User: The target is a DUF4115 domain-containing protein from an Acidobacteriota bacterium.

Target sequence: MSDVVAGPAQAAAVPSPDAAELTTIRRVWMRVLVDGERVLEREVPAETRVPLTAGKTIVVRTGDGGAVRFSIGGQDQGFLGREGEVVTRTFTVPTPAAR

Starting antibody Fv, with heavy (H:) and light (L:) chains each numbered sequentially: VH: QVQLVESGGGVAQPGRSLRLSCAASGFTLSKYNMHWVRQAPGKGLEWVAGIFYLESYQYYTDSVKGRFTISRDNSRSTLYLDINSLRAEDTAVYYCARMQDNEVYEYLDLWGLGTLVTVSS VL: DIQVTQSPSSLSAFVGDRVTITCRASQGFSTNGNWYQQKPGRAPKLLISSDGKLQRGVPSRFTASGSGTHFTLTISSLQPEDFATYYCQQYNHGPRAAFGGGTKVDIK

A model of the two together, with the target as the first chain:
Amino acid sequence: MSDVVAGPAQAAAVPSPDAAELTTIRRVWMRVLVDGERVLEREVPAETRVPLTAGKTIVVRTGDGGAVRFSIGGQDQGFLGREGEVVTRTFTVPTPAAR
Amino acid sequence: QVQLVESGGGVAQPGRSLRLSCAASGFTLSKYNMHWVRQAPGKGLEWVAGIFYLESYQYYTDSVKGRFTISRDNSRSTLYLDINSLRAEDTAVYYCARMQDNEVYEYLDLWGLGTLVTVSS
Amino acid sequence: DIQVTQSPSSLSAFVGDRVTITCRASQGFSTNGNWYQQKPGRAPKLLISSDGKLQRGVPSRFTASGSGTHFTLTISSLQPEDFATYYCQQYNHGPRAAFGGGTKVDIK
Repeated sequence: MSDVVAGPAQAAAVPSPDAAELTTIRRVWMRVLVDGERVLEREVPAETRVPLTAGKTIVVRTGDGGAVRFSIGGQDQGFLGREGEVVTRTFTVPTPAAR
Repeated sequence: QVQLVESGGGVAQPGRSLRLSCAASGFTLSKYNMHWVRQAPGKGLEWVAGIFYLESYQYYTDSVKGRFTISRDNSRSTLYLDINSLRAEDTAVYYCARMQDNEVYEYLDLWGLGTLVTVSS
Repeated sequence: DIQVTQSPSSLSAFVGDRVTITCRASQGFSTNGNWYQQKPGRAPKLLISSDGKLQRGVPSRFTASGSGTHFTLTISSLQPEDFATYYCQQYNHGPRAAFGGGTKVDIK
């Protein structure tokens, strides 16, 4: 958590159109790696937004794939898996240079 | 040499408290998730608690929530388990264990020798 | 929580026998389980991690297989030093370990 700043406490810049984030709909354990570096590993409350860095490789492991949504550029990509499913997903967040 | 050594076990009456210690050597404790696993006499292994290094977040099995506290002192390379309001069913050998993980896999690759807690009236 | 059941609870076999220990989880996983060996009076020791790799010093007669709800440990030729109790393990909701009940292996 100390390396990841929760979105609601920030009064700062609008995320880029390529911004990626995870959103929880239930309390769920997650581990998030950004380019191999662990940035989050805990049980995360429901309705939490976890912003992700553009242009990075993201690995997410969760104890409930049906509790976590993924989006890129504001566009929902769906859940990471089924309800109760322990899953690991890898995302490569696009760089904005080719728009 | 990489090792874990538990201490602090002993005989206690129900309702009393004990602190278990786990001294780590040969590796940096603060870089690993650490766990306590117990084994009642003649029984199998039961996971008790875990502490996660990134945020020092703690997890407990349901039967010990509110009674047990896992913690660590990275400067002393020591993991702790504070066992409060002891019950007869807490009688067990308590092991500390190191979790190795990667992007996909988790496993307990290093175990201590265990320390016995006996709760008797 | 995830339930992990292990069978058999005990077995007796001759030196040289092939033995198979089976675990079943209440929900499916994409990985193998972890397998631990515990000799009497000693701490458990990791034999095979969930990526299928044998740990250092573990003889090649130990193999693990399976995915989903069903996974196994096989000892291809049982040796006298293999007398122990074996545990499978998966992680409940990520980091919370769930162990099988154990399989005690005795020589006949």

Nothing here is measured in a lab: the structures are computed, and each effect is judged by how a prediction model rates the interface.

What does H:D101V do? This CDR-H3 aspartate rests against target R31 and forms a salt bridge with target R38, but also lies near the like charge of target E41.

Model: It is predicted to be deleterious, and the model can no longer place the antibody reliably. Losing the attraction to R38 probably costs more than relieving the repulsion from E41 gains.

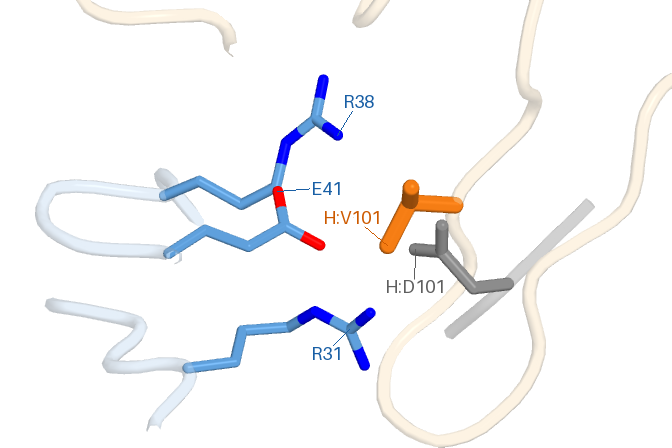
H:D101V near target R31, R38 and E41, with the old side chain gray, the new one orange and target residues blue. In every panel, a dashed line is a polar contact in that particular model; the discussion ignores those that don't recur across predictions.

User: What about H:E55L in CDR-H2? The glutamate lies along target R42 and pairs with its charge.

Model: The mutation is predicted to destabilize the complex, leaving the binding mode uncertain. Leucine could still lean on an arginine, so the missing charge is the likely problem.

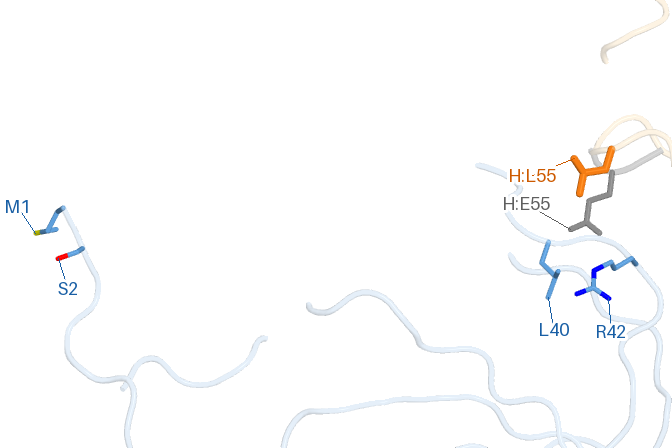
H:E55L with target L40 and R42.

User: Suppose H:Y59D comes with H:E106D. The tyrosine contacts target W29 and E43 and hydrogen-bonds to the E43 backbone, while the glutamate forms salt bridges with target R31 and R61.

Model: Together they are predicted to be neutral, so the starting design remains the current lead. H:D59 makes no lasting contact, but H:D106 keeps both salt bridges. The antibody shifts, and L:S30 gains a hydrogen bond to the backbone of target T88, which may offset the tyrosine's loss.

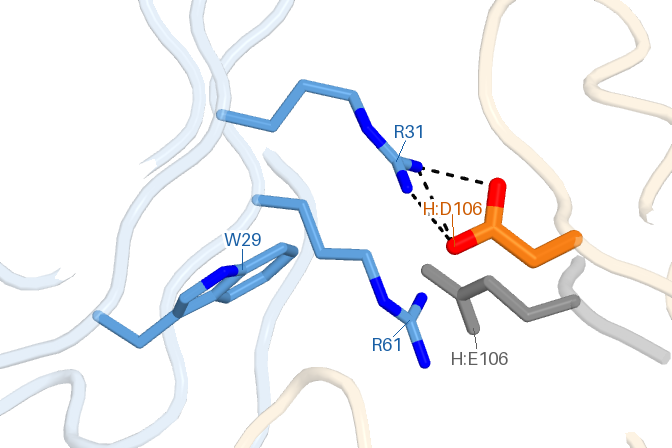
H:E106D with target W29, R31 and R61.

User: And H:Y59N with L:G94L? That replaces the same tyrosine, plus a CDR-L3 glycine that grazes target W29 and G63.

Model: This pair is predicted to be deleterious and yields no dependable docked structure. Since the previous variant tolerates losing the tyrosine, crowding by leucine is a plausible cause, though neither mutation is isolated.

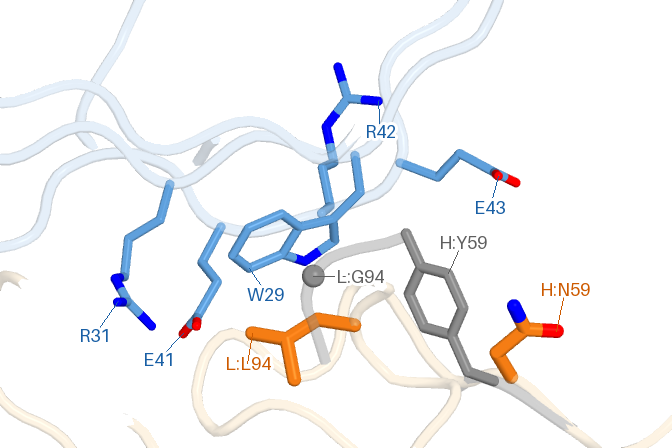
L:G94L and H:Y59N laid onto the earlier design's pose, near target W29, R31 and E43.

User: How does H:Y107W fare? This tyrosine has no consistent contact with the target.

Model: It is predicted to be beneficial, and the variant becomes the current lead. The tryptophan makes no consistent contact either, but H:F52 now reaches target W29, and the H:V104 backbone hydrogen-bonds to target T88. The larger ring may act indirectly by adjusting how CDR-H3 sits.

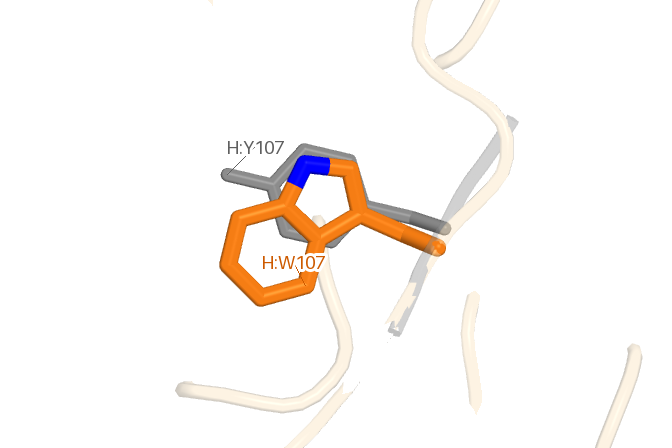
H:Y107W, with no target residue close enough to be drawn.

User: What happens with H:Y105R plus L:Y91R? The heavy-chain tyrosine brushes target R31 and R61, and the light-chain one brushes target V86.

Model: The pair is predicted to destabilize the complex greatly, and no convincing arrangement emerges. Adding positive charges near an arginine-rich surface probably causes repulsion, although losing two aromatic rings could also unsettle the loops.

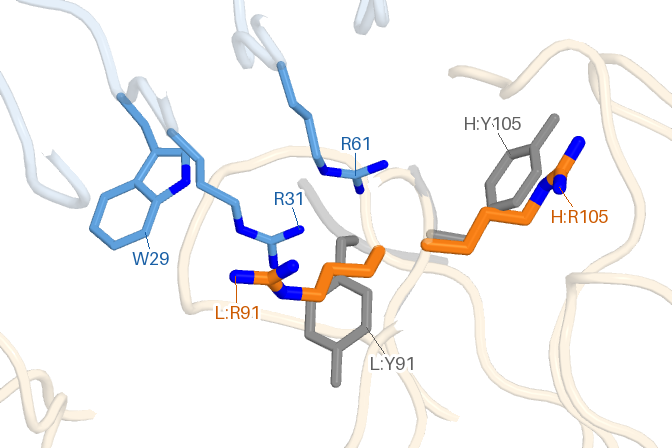
L:Y91R and H:Y105R with target W29, R31 and R61.

User: Consider H:F52S with H:E103D. The phenylalanine sits against target W29 and E41. The glutamate touches target L33, and its backbone hydrogen-bonds to target R31.

Model: A strongly deleterious effect is predicted, with the antibody's placement unresolved. Serine gives up the ring's broad contact, and the shorter aspartate may not reach L33. Either or both could be responsible.

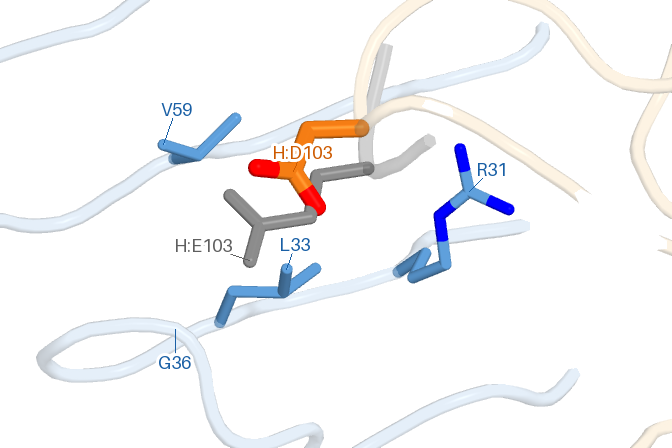
H:E103D with target R31, L33 and V59.

User: What does H:D101V do now that H:W107 is present? The aspartate still touches target R31 and pairs with R38, near E41.

Model: Here it is predicted to be severely deleterious, again without a trustworthy binding mode. The salt bridge appears to matter in this background too.

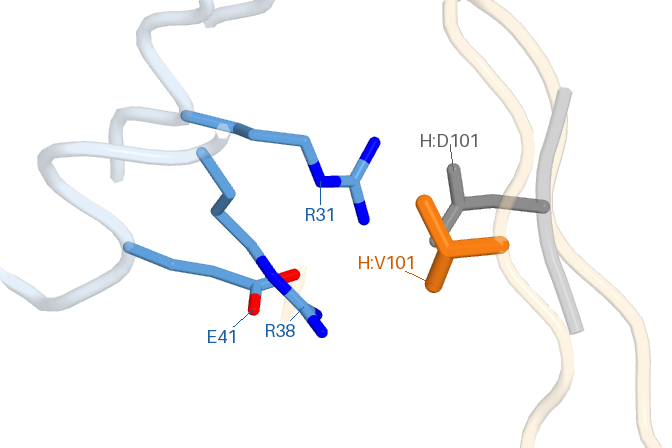
H:D101V with target R31, R38 and E41.

User: And H:N102T next door, where the asparagine makes no persistent target contact?

Model: It is predicted to destabilize the complex, and the docking becomes uncertain. The contacts don't explain this. Perhaps the branched threonine disfavors the loop's shape.

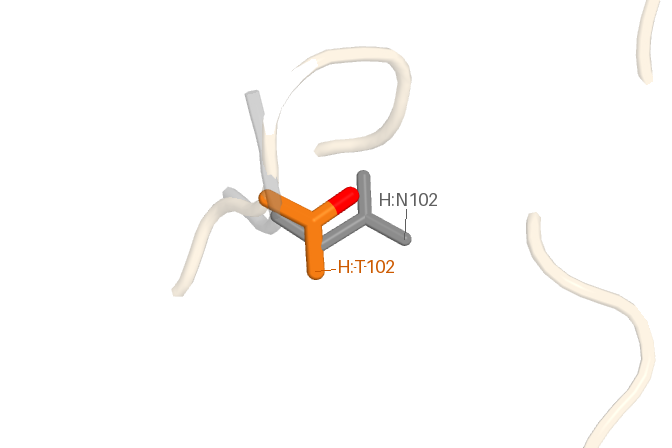
H:N102T, with no target residue near enough to be shown.

User: What about H:Y57L together with H:E106D? The tyrosine leans on target R42, and the glutamate bridges target R31 and R61 while lying against R61.

Model: The combination is predicted to stabilize the complex, so both mutations join H:Y107W in the current lead. H:L57 still meets R42 and H:D106 holds both salt bridges, although H:Y59 lets go of target E43 and H:D101 loses touch with R31. Smaller side chains may allow a closer fit, but neither mutation can be credited separately.

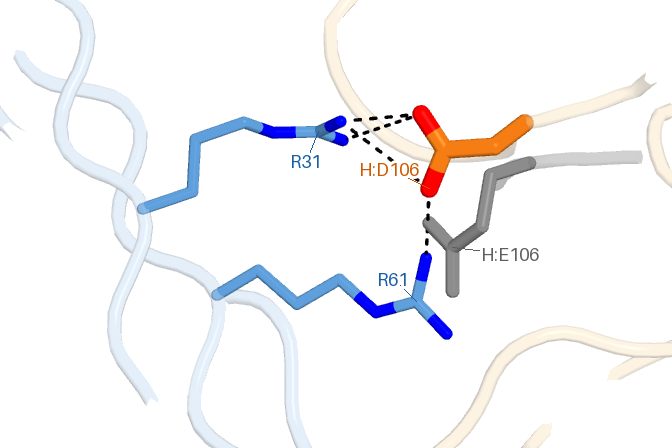
H:E106D with target R31 and R61.

User: How about L:N92F in CDR-L3? The asparagine only skims target R61, G63 and V86.

Model: The prediction is neutral, and the current lead is unchanged. Phenylalanine just grazes V86, so little seems to be gained or lost.

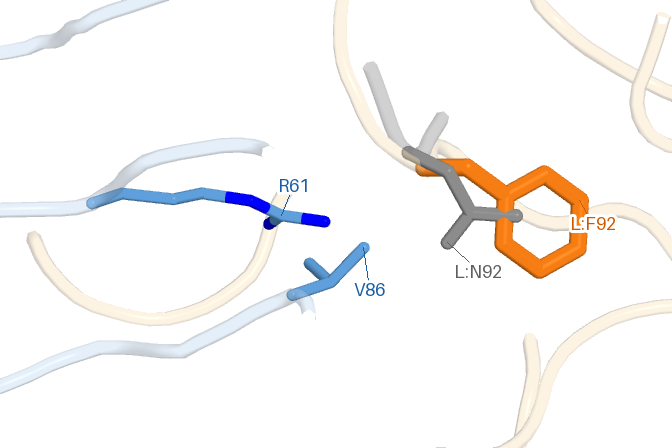
L:N92F with target R61 and V86.

User: And its neighbor, L:Y91F? In the current lead, this tyrosine's backbone hydrogen-bonds to target R61.

Model: Removing the hydroxyl is predicted to be beneficial, and the mutation is carried into the current lead. L:F91 has no stable target contact, while the H:V104 backbone gains a hydrogen bond to R61. A small rearrangement may give that arginine a better partner.

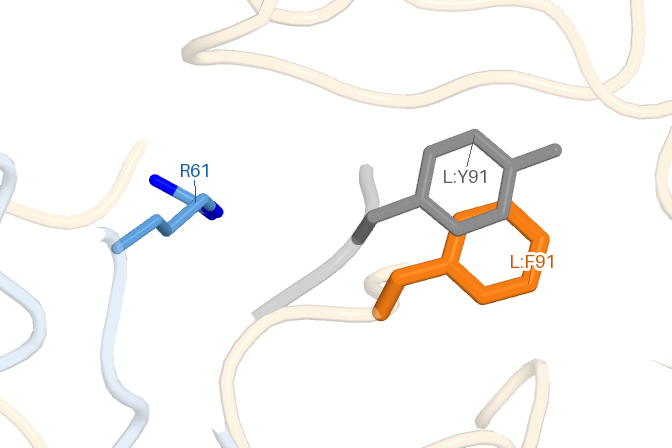
L:Y91F with target R61.

User: What does L:N92F do alongside L:F91? The asparagine now hydrogen-bonds to target R61 and rests on target V86.

Model: This time it is predicted to be deleterious. The ring makes only glancing contact with R61 and V86. L:H93 gains contact with target G63, but L:F29 loses target E85. The asparagine now has a hydrogen bond to lose, which likely explains why the same mutation fares differently.

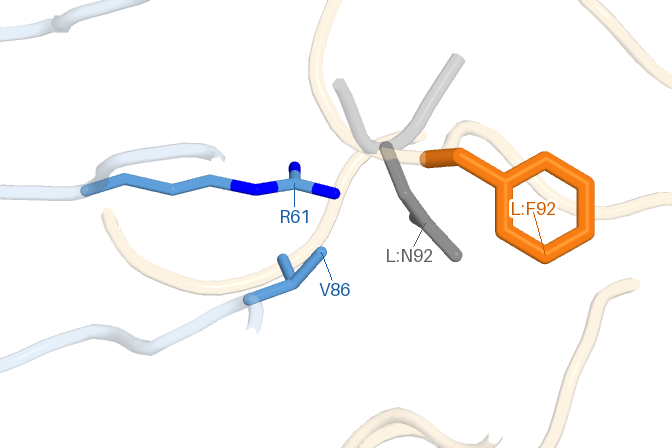
L:N92F beside target R61 and V86.

User: What about H:N33D in CDR-H1, where the asparagine hydrogen-bonds to target E41?

Model: It is predicted to destabilize the complex sharply, and the model settles on no clear placement. Although similar in shape, aspartate lacks the amide that donates a hydrogen bond and probably repels E41.

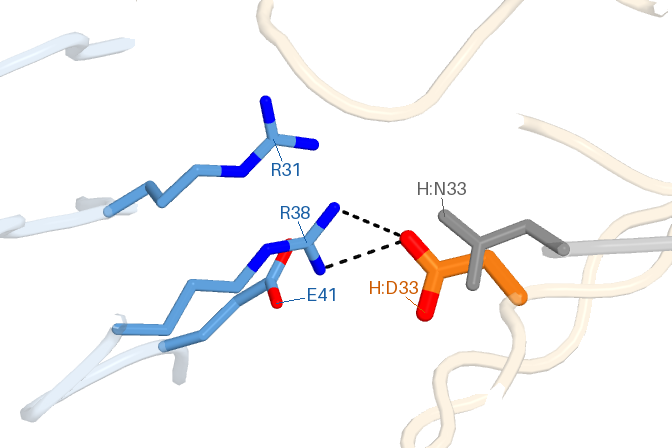
H:N33D with target R31, R38 and E41.

User: And L:G94N? The glycine makes only slight contact with target W29.

Model: The predicted effect is strongly deleterious. Asparagine still just skims W29, but the backbone hydrogen bonds from H:E103 to target R31 and from H:V104 to target R61 disappear. L:F91 picks up R61, and L:F29 moves from target E85 to V86. The loop may need glycine's small size or flexibility, which would also fit the variant containing L:G94L.

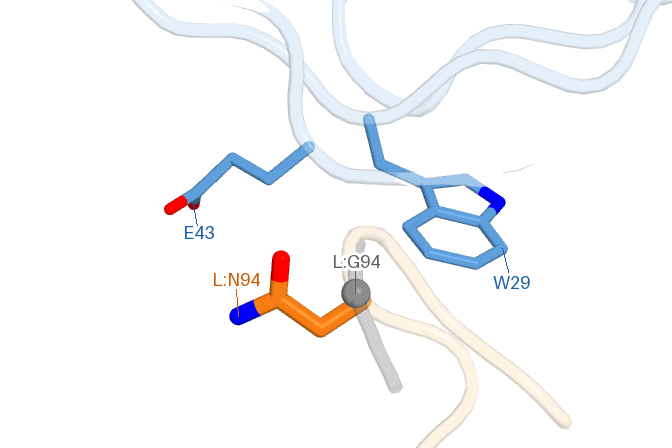
L:G94N with target W29 and E43.

User: What if H:D101V and L:N92F are combined? The aspartate contacts target R31 and pairs with R38, while the asparagine hydrogen-bonds to target R61 and touches V86.

Model: They are predicted to be highly deleterious. H:V101 touches both R31 and R38 without a salt bridge, and L:F92 only brushes V86. The L:F91 backbone gains a hydrogen bond to R61, but H:E103 loses its bond to R31, L:H93 its bond to target G63, and L:F29 its contact with target E85. Nonpolar contact apparently cannot replace these polar interactions.

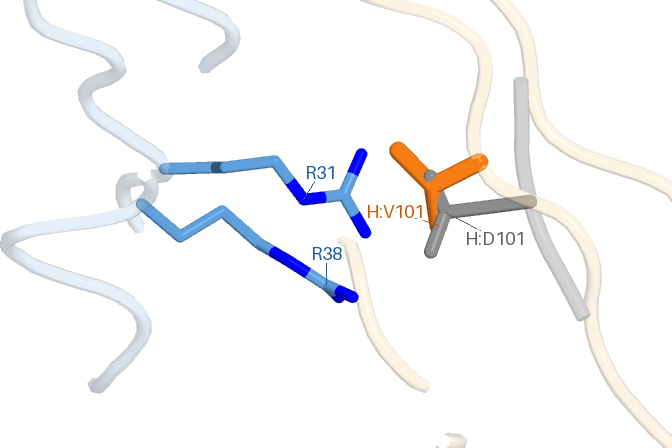
H:D101V with target R31 and R38.

User: Which design comes out best overall?

Model: The one carrying H:Y57L, H:E106D, H:Y107W and L:Y91F. It is predicted to form a far more stable complex than the starting design, though its modelled interface is only moderately confident.

Its sequence: VH: QVQLVESGGGVAQPGRSLRLSCAASGFTLSKYNMHWVRQAPGKGLEWVAGIFYLESLQYYTDSVKGRFTISRDNSRSTLYLDINSLRAEDTAVYYCARMQDNEVYDWLDLWGLGTLVTVSS VL: DIQVTQSPSSLSAFVGDRVTITCRASQGFSTNGNWYQQKPGRAPKLLISSDGKLQRGVPSRFTASGSGTHFTLTISSLQPEDFATYYCQQFNHGPRAAFGGGTKVDIK

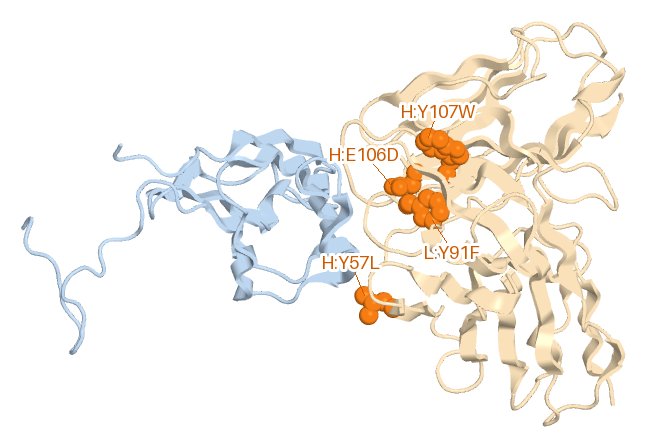
The whole final complex, with the target pale blue, the binder pale orange and the side chains that differ from the start as orange spheres.

User: What does this target want from a binder?

Model: The predictions favor acidic side chains facing the arginines on its strands: H:D101 for target R38, H:E55 for target R42, and H:D106 for target R31 and R61. They favor neutral amides at H:N33, for target E41, and at L:N92, for target R61. Backbone hydrogen bonds from H:E103 and H:V104 also hold R31 and R61.

Around this polar core, H:F52, H:Y59 and L:P95 cover target W29, H:L54 lies along target R38 to L40, and leucine suffices at H:57. Tryptophan at H:107 and phenylalanine at L:91 are favored, apparently for shaping the loops, as may be H:N102 and L:G94.

The predictions argue against swapping salt bridges or hydrogen bonds for hydrophobic contact, placing an acid at H:33 opposite target E41, and adding a side chain at L:94. On the evidence of one double mutation, they also disfavor bringing arginines close to the target's own.